The surface this antibody Fv covers on its target, a DUF3892 domain-containing protein, runs across a helix and its neighbouring strands and loops, mixing tyrosines, small hydrophobic residues and charged side chains. Every structure and outcome here is a computed prediction, not a laboratory measurement.

Target: MAKWADYGISAVRYNAAHTHINRVRAHPDNGDTIGAAVEYERAVIVKAIKDGYSFITIVSSGGNWQKGQPVYIIKVNGVEYIKTVDNGKEQDNLENLPEF

Starting design: VH: EVQLVESGGGLVQPGGSLRLSCAASGFNFSNFFMNWVRQAPGKGLEWVGEIKGRYNGYTTHYAESVKGRFTISRDDSKNSLYLQMNSLKTEDTAVYYCARLVFIASYLQGYPVKESPWGQGTTVTVSS VL: DIVMTQTPLSLSVTPGQPASISCKSSQSLLNEFGVQRLNWVLQKPGQSPQRLIYEASNRDSGVPDRFSGSGSGTDFTLKISRVEAEDVGVYYCMQSLDLPTFGQGTKLEIK

Folding the sequences together gives this model.
């Protein structure tokens, strides 16, 4: 089975203002399986994307993981944000992922 | 399967120009830095230049020996890498490879090493 | 630019015997995460280059365990415990800490 990305992000912790991600819960995508979660700080995810690793959101449904949306670094007014869509807003946004 | 295929090599006179292409497949091309590496007959590998990916502004860097004469570009919509060679010299005679000289990030858990593919090469001969 | 220096530039080895290749860099290849950004690349006769070793000591998929890499900082070694006929070719070290640079290459021949 072809893998969806290098890693899947299943959960996110935003700052109090909900403008930036503090941490994510990310799993390696092994193709046949989604591996165990590890928590990473925002800076590690930004570095990993810049180093050429791909990230996708994943959602648990019915005991199985579901493919979500690709995760990008998008500049808005010179500042880098982590987003699944280029919406022009000055904030990180991983859609409706569970928060932890 | 990850593949890189170069094309566009040939015979050209000194002072001439030539454009090489590299078709990529089997990976998310836009995320990766791409490199040109050349090998003159009977000589070792010489890095020619790089072009960075989508998240790094597509900036380019060149070996001193080609700076100002060679231009690397990419078209992510076509999964293609290019090398425009101008003001060619006999010293530019070589097999030209496109390659992904990718770093593996050990700061991520459970991630297998990324492949480092090279194309088969395309031959450029600069001769009067 | 980081200069990579290989020794020897040529080896002639009897099958079944060991081989050792040294690579020295003009500066430390250790990055901020404790990773040695040193690779070994083999070009077999008539073929494109292929990576054998990444991060100084890790074998790529499909590379026989008779190949081993070691070293840290500025001094690195590739060893082949028992050379086989299929090992002939030119071995390059390459650093990936900054803009890539290659050693001069070491030609391995069977005697």
């Amino acid at each position: 089975m072809a893998k969806w990305a290098d890693y899947g992000i299943s959960a996110v912790r935003y700052n109090a203002a909900h403008t930036h991600i503090n941490r994510v819960r990310a799993h390696p995508d092994n193709g046949d399986t989604i591996g165990a979660a590890v928590e990473y700080e925002r800076a590690v995810i930004v570095k990993a994307i810049k180093d050429g690793y791909s990230f996708i959101t994943i959602v648990s449904s019915g005991g199985n993981w579901q493919k979500g949306q690709p995760v990008y670094i998008i500049k808005v007014n010179g500042v880098e944000y982590i987003k699944t869509v280029d919406n022009g807003k000055e904030q990180d946004n991983l859609e409706n992922l569970p928060e932890f | 399967e990850v593949q890189l295929v170069e094309s566009g090599g040939g015979l050209v006179q000194p002072g001439g120009s030539l454009r090489l292409s590299c078709a990529a497949s089997g990976f998310n091309f836009s995320n990766f830095f791409m490199n040109w590496v050349r090998q003159a007959p009977g000589k070792g590998l010489e890095w020619v230049g790089e072009i960075k990916g989508r998240y790094n502004g597509y900036t380019t860097h060149y070996a001193e020996s080609v700076k100002g004469r060679f231009t690397i570009s990419r078209d992510d919509s076509k999964n293609s890498l290019y090398l425009q060679m101008n003001s060619l010299k006999t010293e530019d005679t070589a097999v030209y490879y496109c390659a992904r000289l990718v770093f593996i990030a050990s700061y991520l858990q459970g991630y297998p090493v990324k492949e480092s593919p090279w194309g088969q090469g395309t031959t450029v001969t600069v001769s009067s | 630019d980081i200069v990579m220096t290989q020794t020897p530039l040529s080896l002639s080895v009897t099958p079944g015997q060991p081989a050792s290749i040294s690579c020295k860099s003009s500066q430390s290849l250790l990055n901020e995460f404790g990773v040695q950004r040193l690779n070994w690349v083999l070009q077999k006769p008539g073929q494109s280059p292929q990576r054998l070793i990444y991060e100084a000591s890790n074998r790529d998929s499909g590379v026989p365990d008779r190949f081993s890499g070691s070293g840290s900082g500025t001094d690195f070694t590739l060893k082949i415990s028992r050379v086989e006929a299929e090992d002939v070719g030119v071995y390059y070290c390459m650093q990936s800490l900054d803009l890539p640079t290659f050693g001069q290459g070491t030609k391995l021949e069977i005697k």

HC and LC mark the binder's heavy and light chains, each numbered sequentially.

## Variant 1: two CDR-H3 tyrosines

HC Y107N + Y111I replaces two aromatic residues whose contacts are unknown, because the starting design cannot be placed reliably on the target. The pair is predicted to weaken binding. The variant's placement is also uncertain, so contacts offer no explanation.

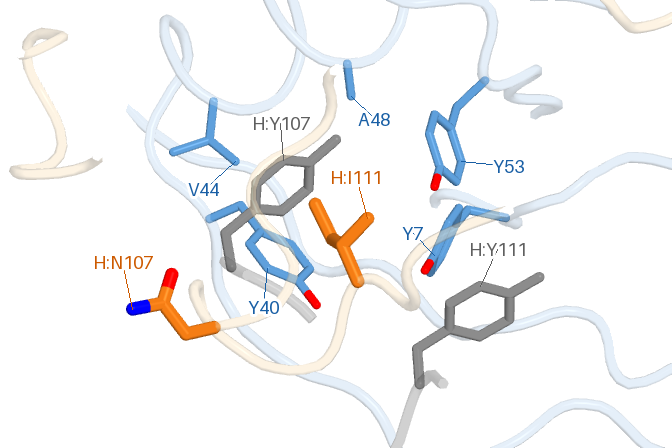
HC Y107N + Y111I is overlaid near target Y7, Y40 and Y53, with old side chains gray, new ones orange and target residues blue. Dashes in these pictures mark polar contacts in a single prediction; the text goes by what most predictions agree on, which may be fewer bonds.

## Variant 2: an amide and an acid

HC Y55Q + Q109E changes CDR-H2 and CDR-H3 of the starting design, again with no known contacts. Binding is predicted to strengthen greatly, and both mutations carry forward.

The complex is now well defined. HC Q55 rests against target S54, P70, V71 and Y72, hydrogen bonds to the backbone of F55 and V71, and pairs backbone to backbone with I73. HC E109 touches target V38, while its backbone hydrogen bonds to Y7 and Y40. Glutamine's amide plausibly suits the exposed strand backbone, though either mutation could drive the gain.

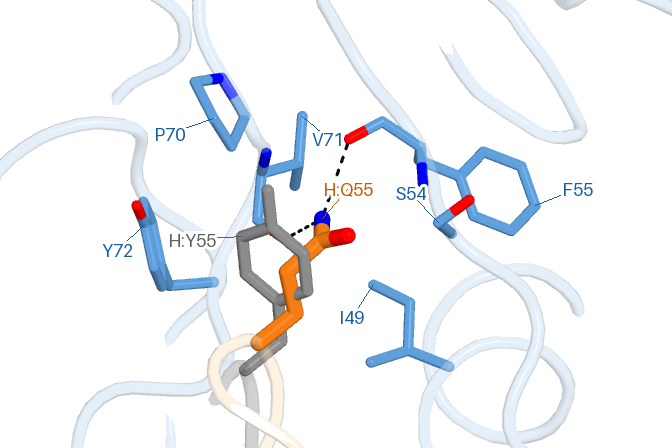
HC Y55Q is overlaid beside target S54, F55, V71 and Y72.

## Variant 3: close chemical relatives

HC Q55N + L108I shortens the amide reaching target F55 and V71 and reshapes a leucine lying against target Y7, Y40 and A48. Predicted binding is far weaker than for the best design so far. No reliable placement remains, suggesting that reach, branching or both matter even between similar residues.

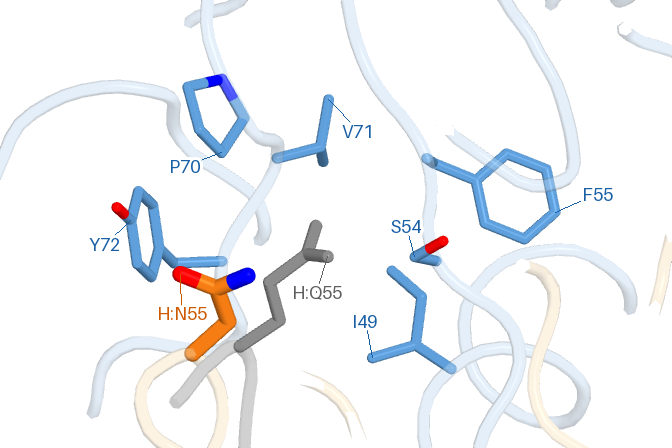
HC Q55N is set on the earlier pose near target F55, V71 and Y72.

## Variant 4: aliphatic side chains

HC Q55L + LC F33V alters the same glutamine and a CDR-L1 ring touching target V44 and K47. Together they are predicted to weaken binding sharply, leaving the binder's position uncertain. Leucine cannot make the amide's hydrogen bonds and valine offers less surface, so either may be responsible.

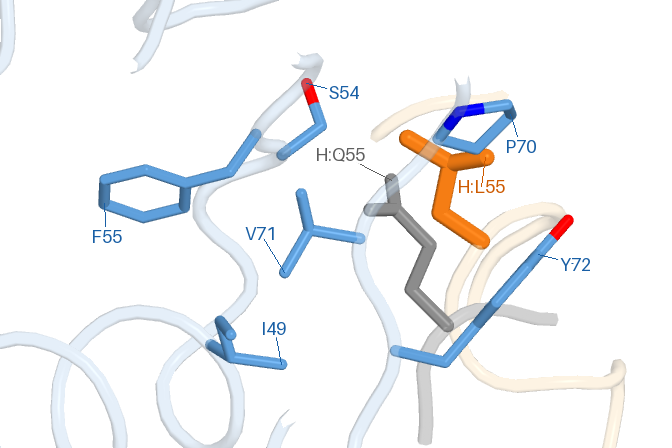
HC Q55L appears with target S54, F55 and V71.

## Variant 5: two prolines

HC E109P + K114P changes the glutamate beside target V38 and a lysine that forms a salt bridge with target D6, bonds to the G52 backbone and touches Y53. Modelled binding becomes much weaker.

The binder shifts: HC P109 makes no lasting contact, and HC P114 lies against target D6 and Y7. HC Y111 reaches target V38, but CDR-H1 and CDR-H2 lose contacts. Proline restricts the backbone and lacks an amide hydrogen, which may compound the loss of the salt bridge.

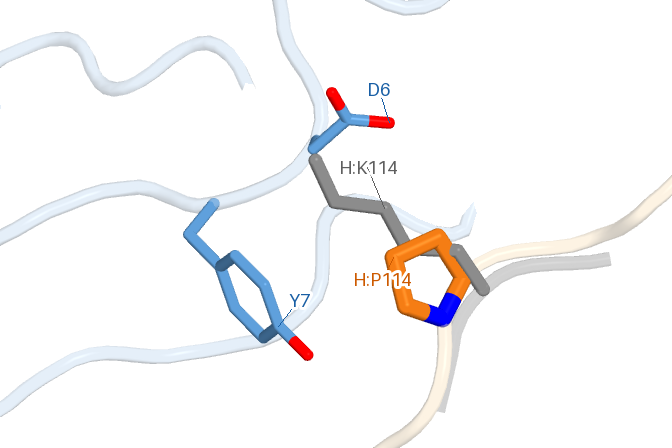
HC K114P is overlaid beside target D6 and Y7.

## Variant 6: charged to small

HC E109G + LC R37A removes the side chain touching target V38 and an arginine that pairs with target D51 near the like-charged K47. This is predicted to weaken binding greatly. The complex is no longer well defined, perhaps through a looser loop, the missing salt bridge or both.

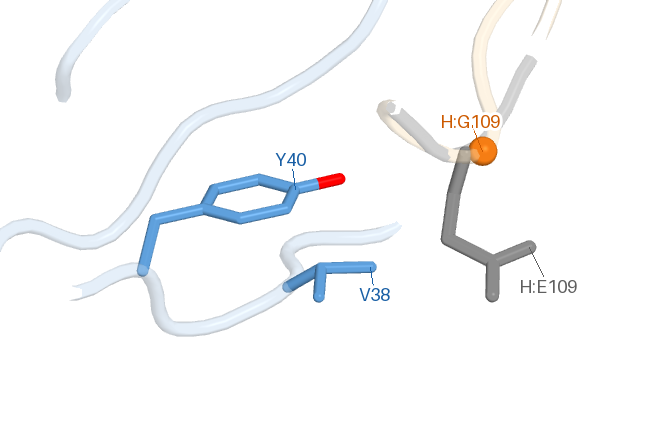
HC E109G is shown with target V38 and Y40.

## Variant 7: a tyrosine and a proline

In HC Y107T + P112E, the outgoing tyrosine covers target V44, K47 and A48 and hydrogen bonds to D51 and the A48 backbone. The proline meets target Y53 through packing and a backbone hydrogen bond. Predicted binding weakens severely, with no dependable placement. Lost helix coverage and lost loop rigidity are both plausible causes.

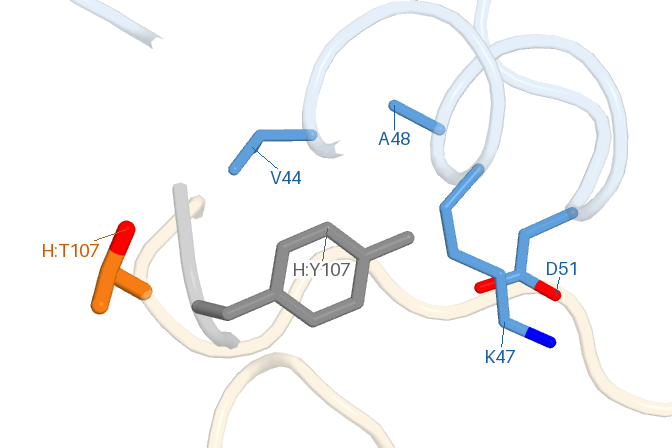
HC Y107T is set on the earlier pose near target V44, K47, A48 and D51.

## Variant 8: one smaller, one larger

HC I104V + G110W changes residues that only graze the target, the isoleucine at Y53 and the glycine at Y7 and P28. Much weaker binding is predicted, and the binder's position becomes unclear. Tryptophan may not fit where glycine does, although the valine could contribute.

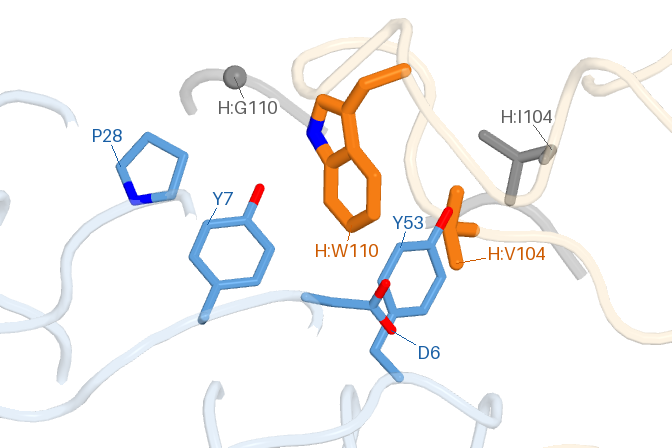
HC I104V + G110W is set on the earlier pose near target Y7, P28 and Y53.

## Variant 9: leucine to serine

HC L108S changes only the leucine nestled against target Y7, Y40 and A48. Alone, it is predicted to weaken binding greatly. No trustworthy complex remains, probably because a small polar side chain cannot replace hydrophobic packing against those rings.

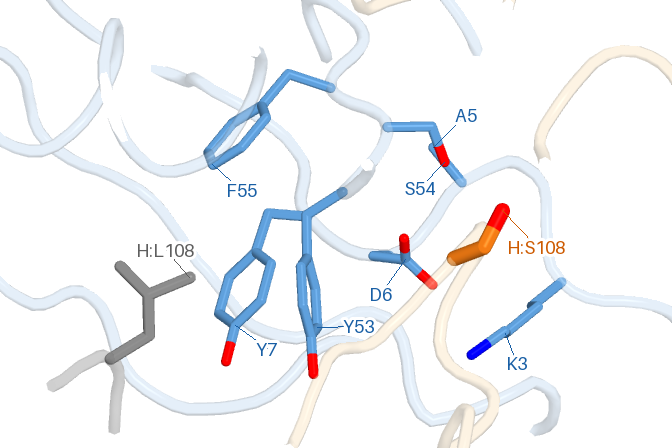
HC L108S is set on the earlier pose near target D6, Y7, Y53 and F55.

## Variant 10: two aromatic rings

HC Q55Y + E109F restores the starting tyrosine where glutamine bonds to target F55 and V71, and replaces the glutamate beside V38. Computed binding is far weaker, without a reliable placement. This fits a preference for HC Q55, though the second mutation clouds the comparison.

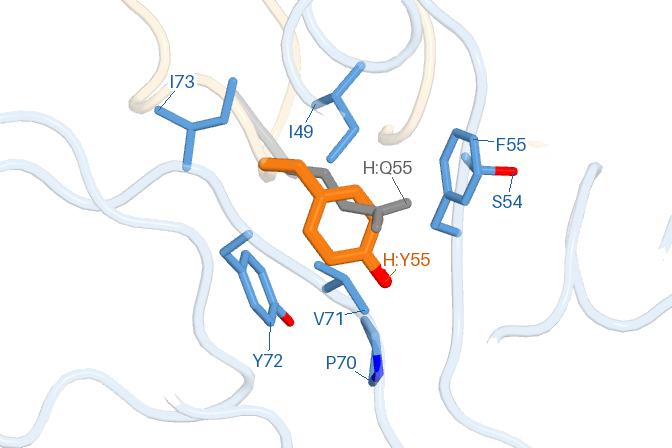
HC Q55Y is set on the earlier pose near target F55, V71 and I73.

## Variant 11: alanine to phenylalanine

HC A105F enlarges a residue that touches target Y53 and bonds to it through the backbone. Predicted binding is essentially unchanged, so alanine stays. The ring adds contacts with target K47 and A48 just as HC Y107 loses them, which suggests that the gains and losses cancel.

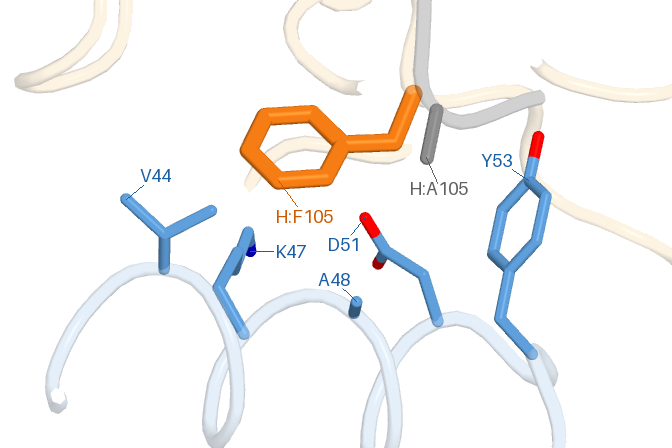
HC A105F appears with target K47, A48 and Y53.

## Variant 12: CDR-L1 beside the helix

LC N31D + F33Y changes an asparagine that brushes target K47 and the ring against V44 and K47. The pair is predicted to strengthen binding and joins the best design so far.

LC D31 and its neighbour E32 both form salt bridges with target K47, while LC Y33 keeps the ring's contacts. HC K52 loses a hydrogen bond to the target K50 backbone. Better charge pairing is the likely benefit, but neither mutation is tested alone.

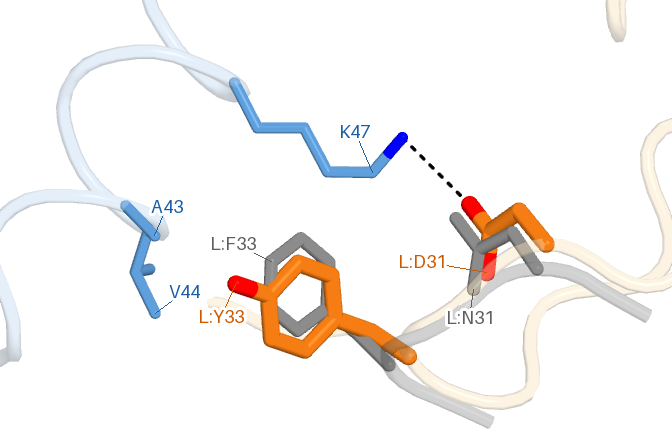
LC N31D + F33Y is shown with target A43, V44 and K47.

## Variant 13: rings in CDR-H1 and CDR-H3

HC F33N + Y111G replaces a phenylalanine covering target K50, D51 and G52 and a tyrosine whose backbone bonds to target Y7. Binding is predicted to weaken. HC G111 keeps that bond and HC N33 bonds to the target K50 backbone, as HC K52 does again, while HC N56 loses its bond to target I49. The new hydrogen bonds may not repay the lost packing.

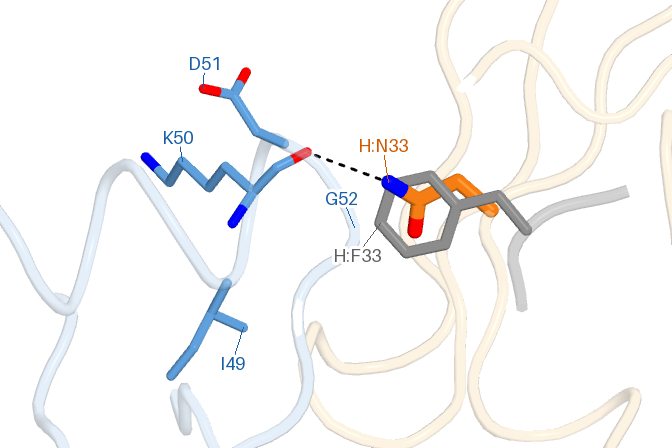
HC F33N appears beside target K50, D51 and G52.

## Variant 14: exchanging neighbours

HC Y107L + L108Y swaps the tyrosine on the target helix with the leucine against target Y7 and Y40. The exchange is predicted to weaken binding drastically, leaving no clear placement. Composition is unchanged, so at least one site apparently needs its particular side chain.

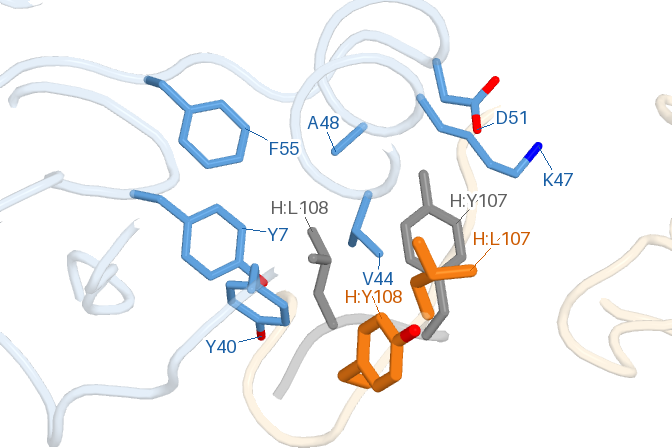
HC Y107L + L108Y is shown with target Y7, Y40, A48 and D51.

## Variant 15: phenylalanine to lysine

HC F103K replaces a residue whose ring lies against target D51 and whose backbone bonds to Y53. Predicted binding strengthens, and the mutation is kept. Lysine still touches target D51 and adds a salt bridge to it. That pairing seems to outweigh losing the Y53 bond and the contact between HC L108 and target A48.

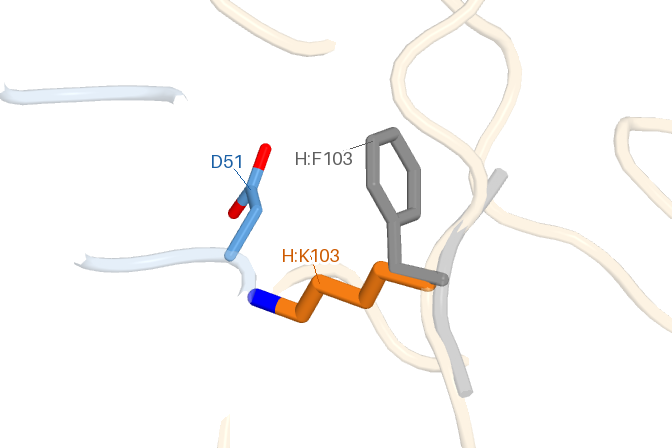
HC F103K appears beside target D51.

## Variant 16: around target Y53

HC A105P + K114V changes the alanine whose backbone bonds to target Y53 and the lysine that engages target D6 and G52. This is predicted to weaken binding. Both new residues touch target Y53, but the hydrogen bonds and salt bridge disappear, which probably explains the decline.

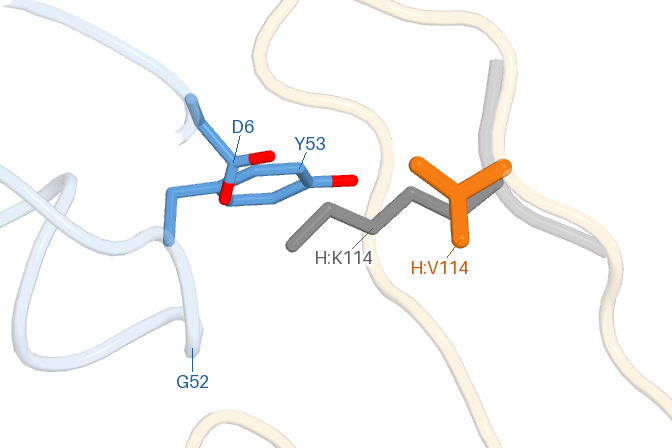
HC K114V is shown with target D6, G52 and Y53.

## What this target wants

The best design overall is variant 15, carrying HC Y55Q + F103K + Q109E and LC N31D + F33Y. It has a confidently modelled interface and is predicted to bind far more strongly than the start.

Final design: VH: EVQLVESGGGLVQPGGSLRLSCAASGFNFSNFFMNWVRQAPGKGLEWVGEIKGRQNGYTTHYAESVKGRFTISRDDSKNSLYLQMNSLKTEDTAVYYCARLVKIASYLEGYPVKESPWGQGTTVTVSS VL: DIVMTQTPLSLSVTPGQPASISCKSSQSLLDEYGVQRLNWVLQKPGQSPQRLIYEASNRDSGVPDRFSGSGSGTDFTLKISRVEAEDVGVYYCMQSLDLPTFGQGTKLEIK

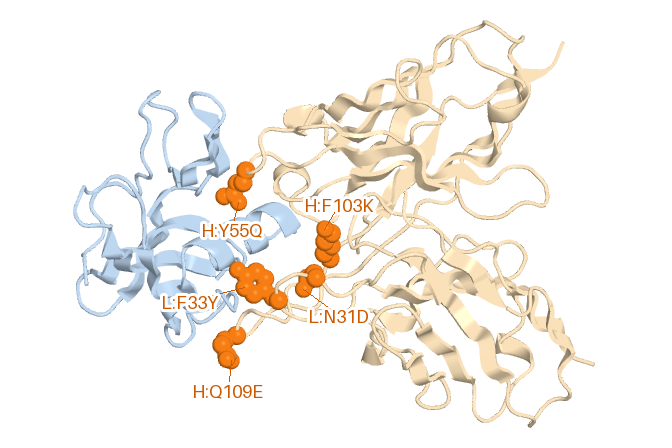
The whole final complex shows the target in pale blue, the binder in pale orange and side chains that differ from the start as orange spheres.

The predictions favor a CDR-H3 with hydrophobic HC L108 against target Y7 and Y40, aromatic HC Y107 on the helix, and a backbone free to hydrogen bond with target Y7, Y40 and Y53. Nearby, they favor an amide of glutamine's length at HC 55 and rings at HC 33 and LC 33. Complementary charges complete the interface: HC K103 and LC R37 for target D51, HC K114 for target D6, and LC D31 and E32 for target K47.

They disfavor new prolines in CDR-H3, bulk at HC G110, smaller replacements for the packing residues and removal of salt bridges. The evidence is most direct for HC L108 and K103, since the other preferences rest on paired mutations or modelled contacts.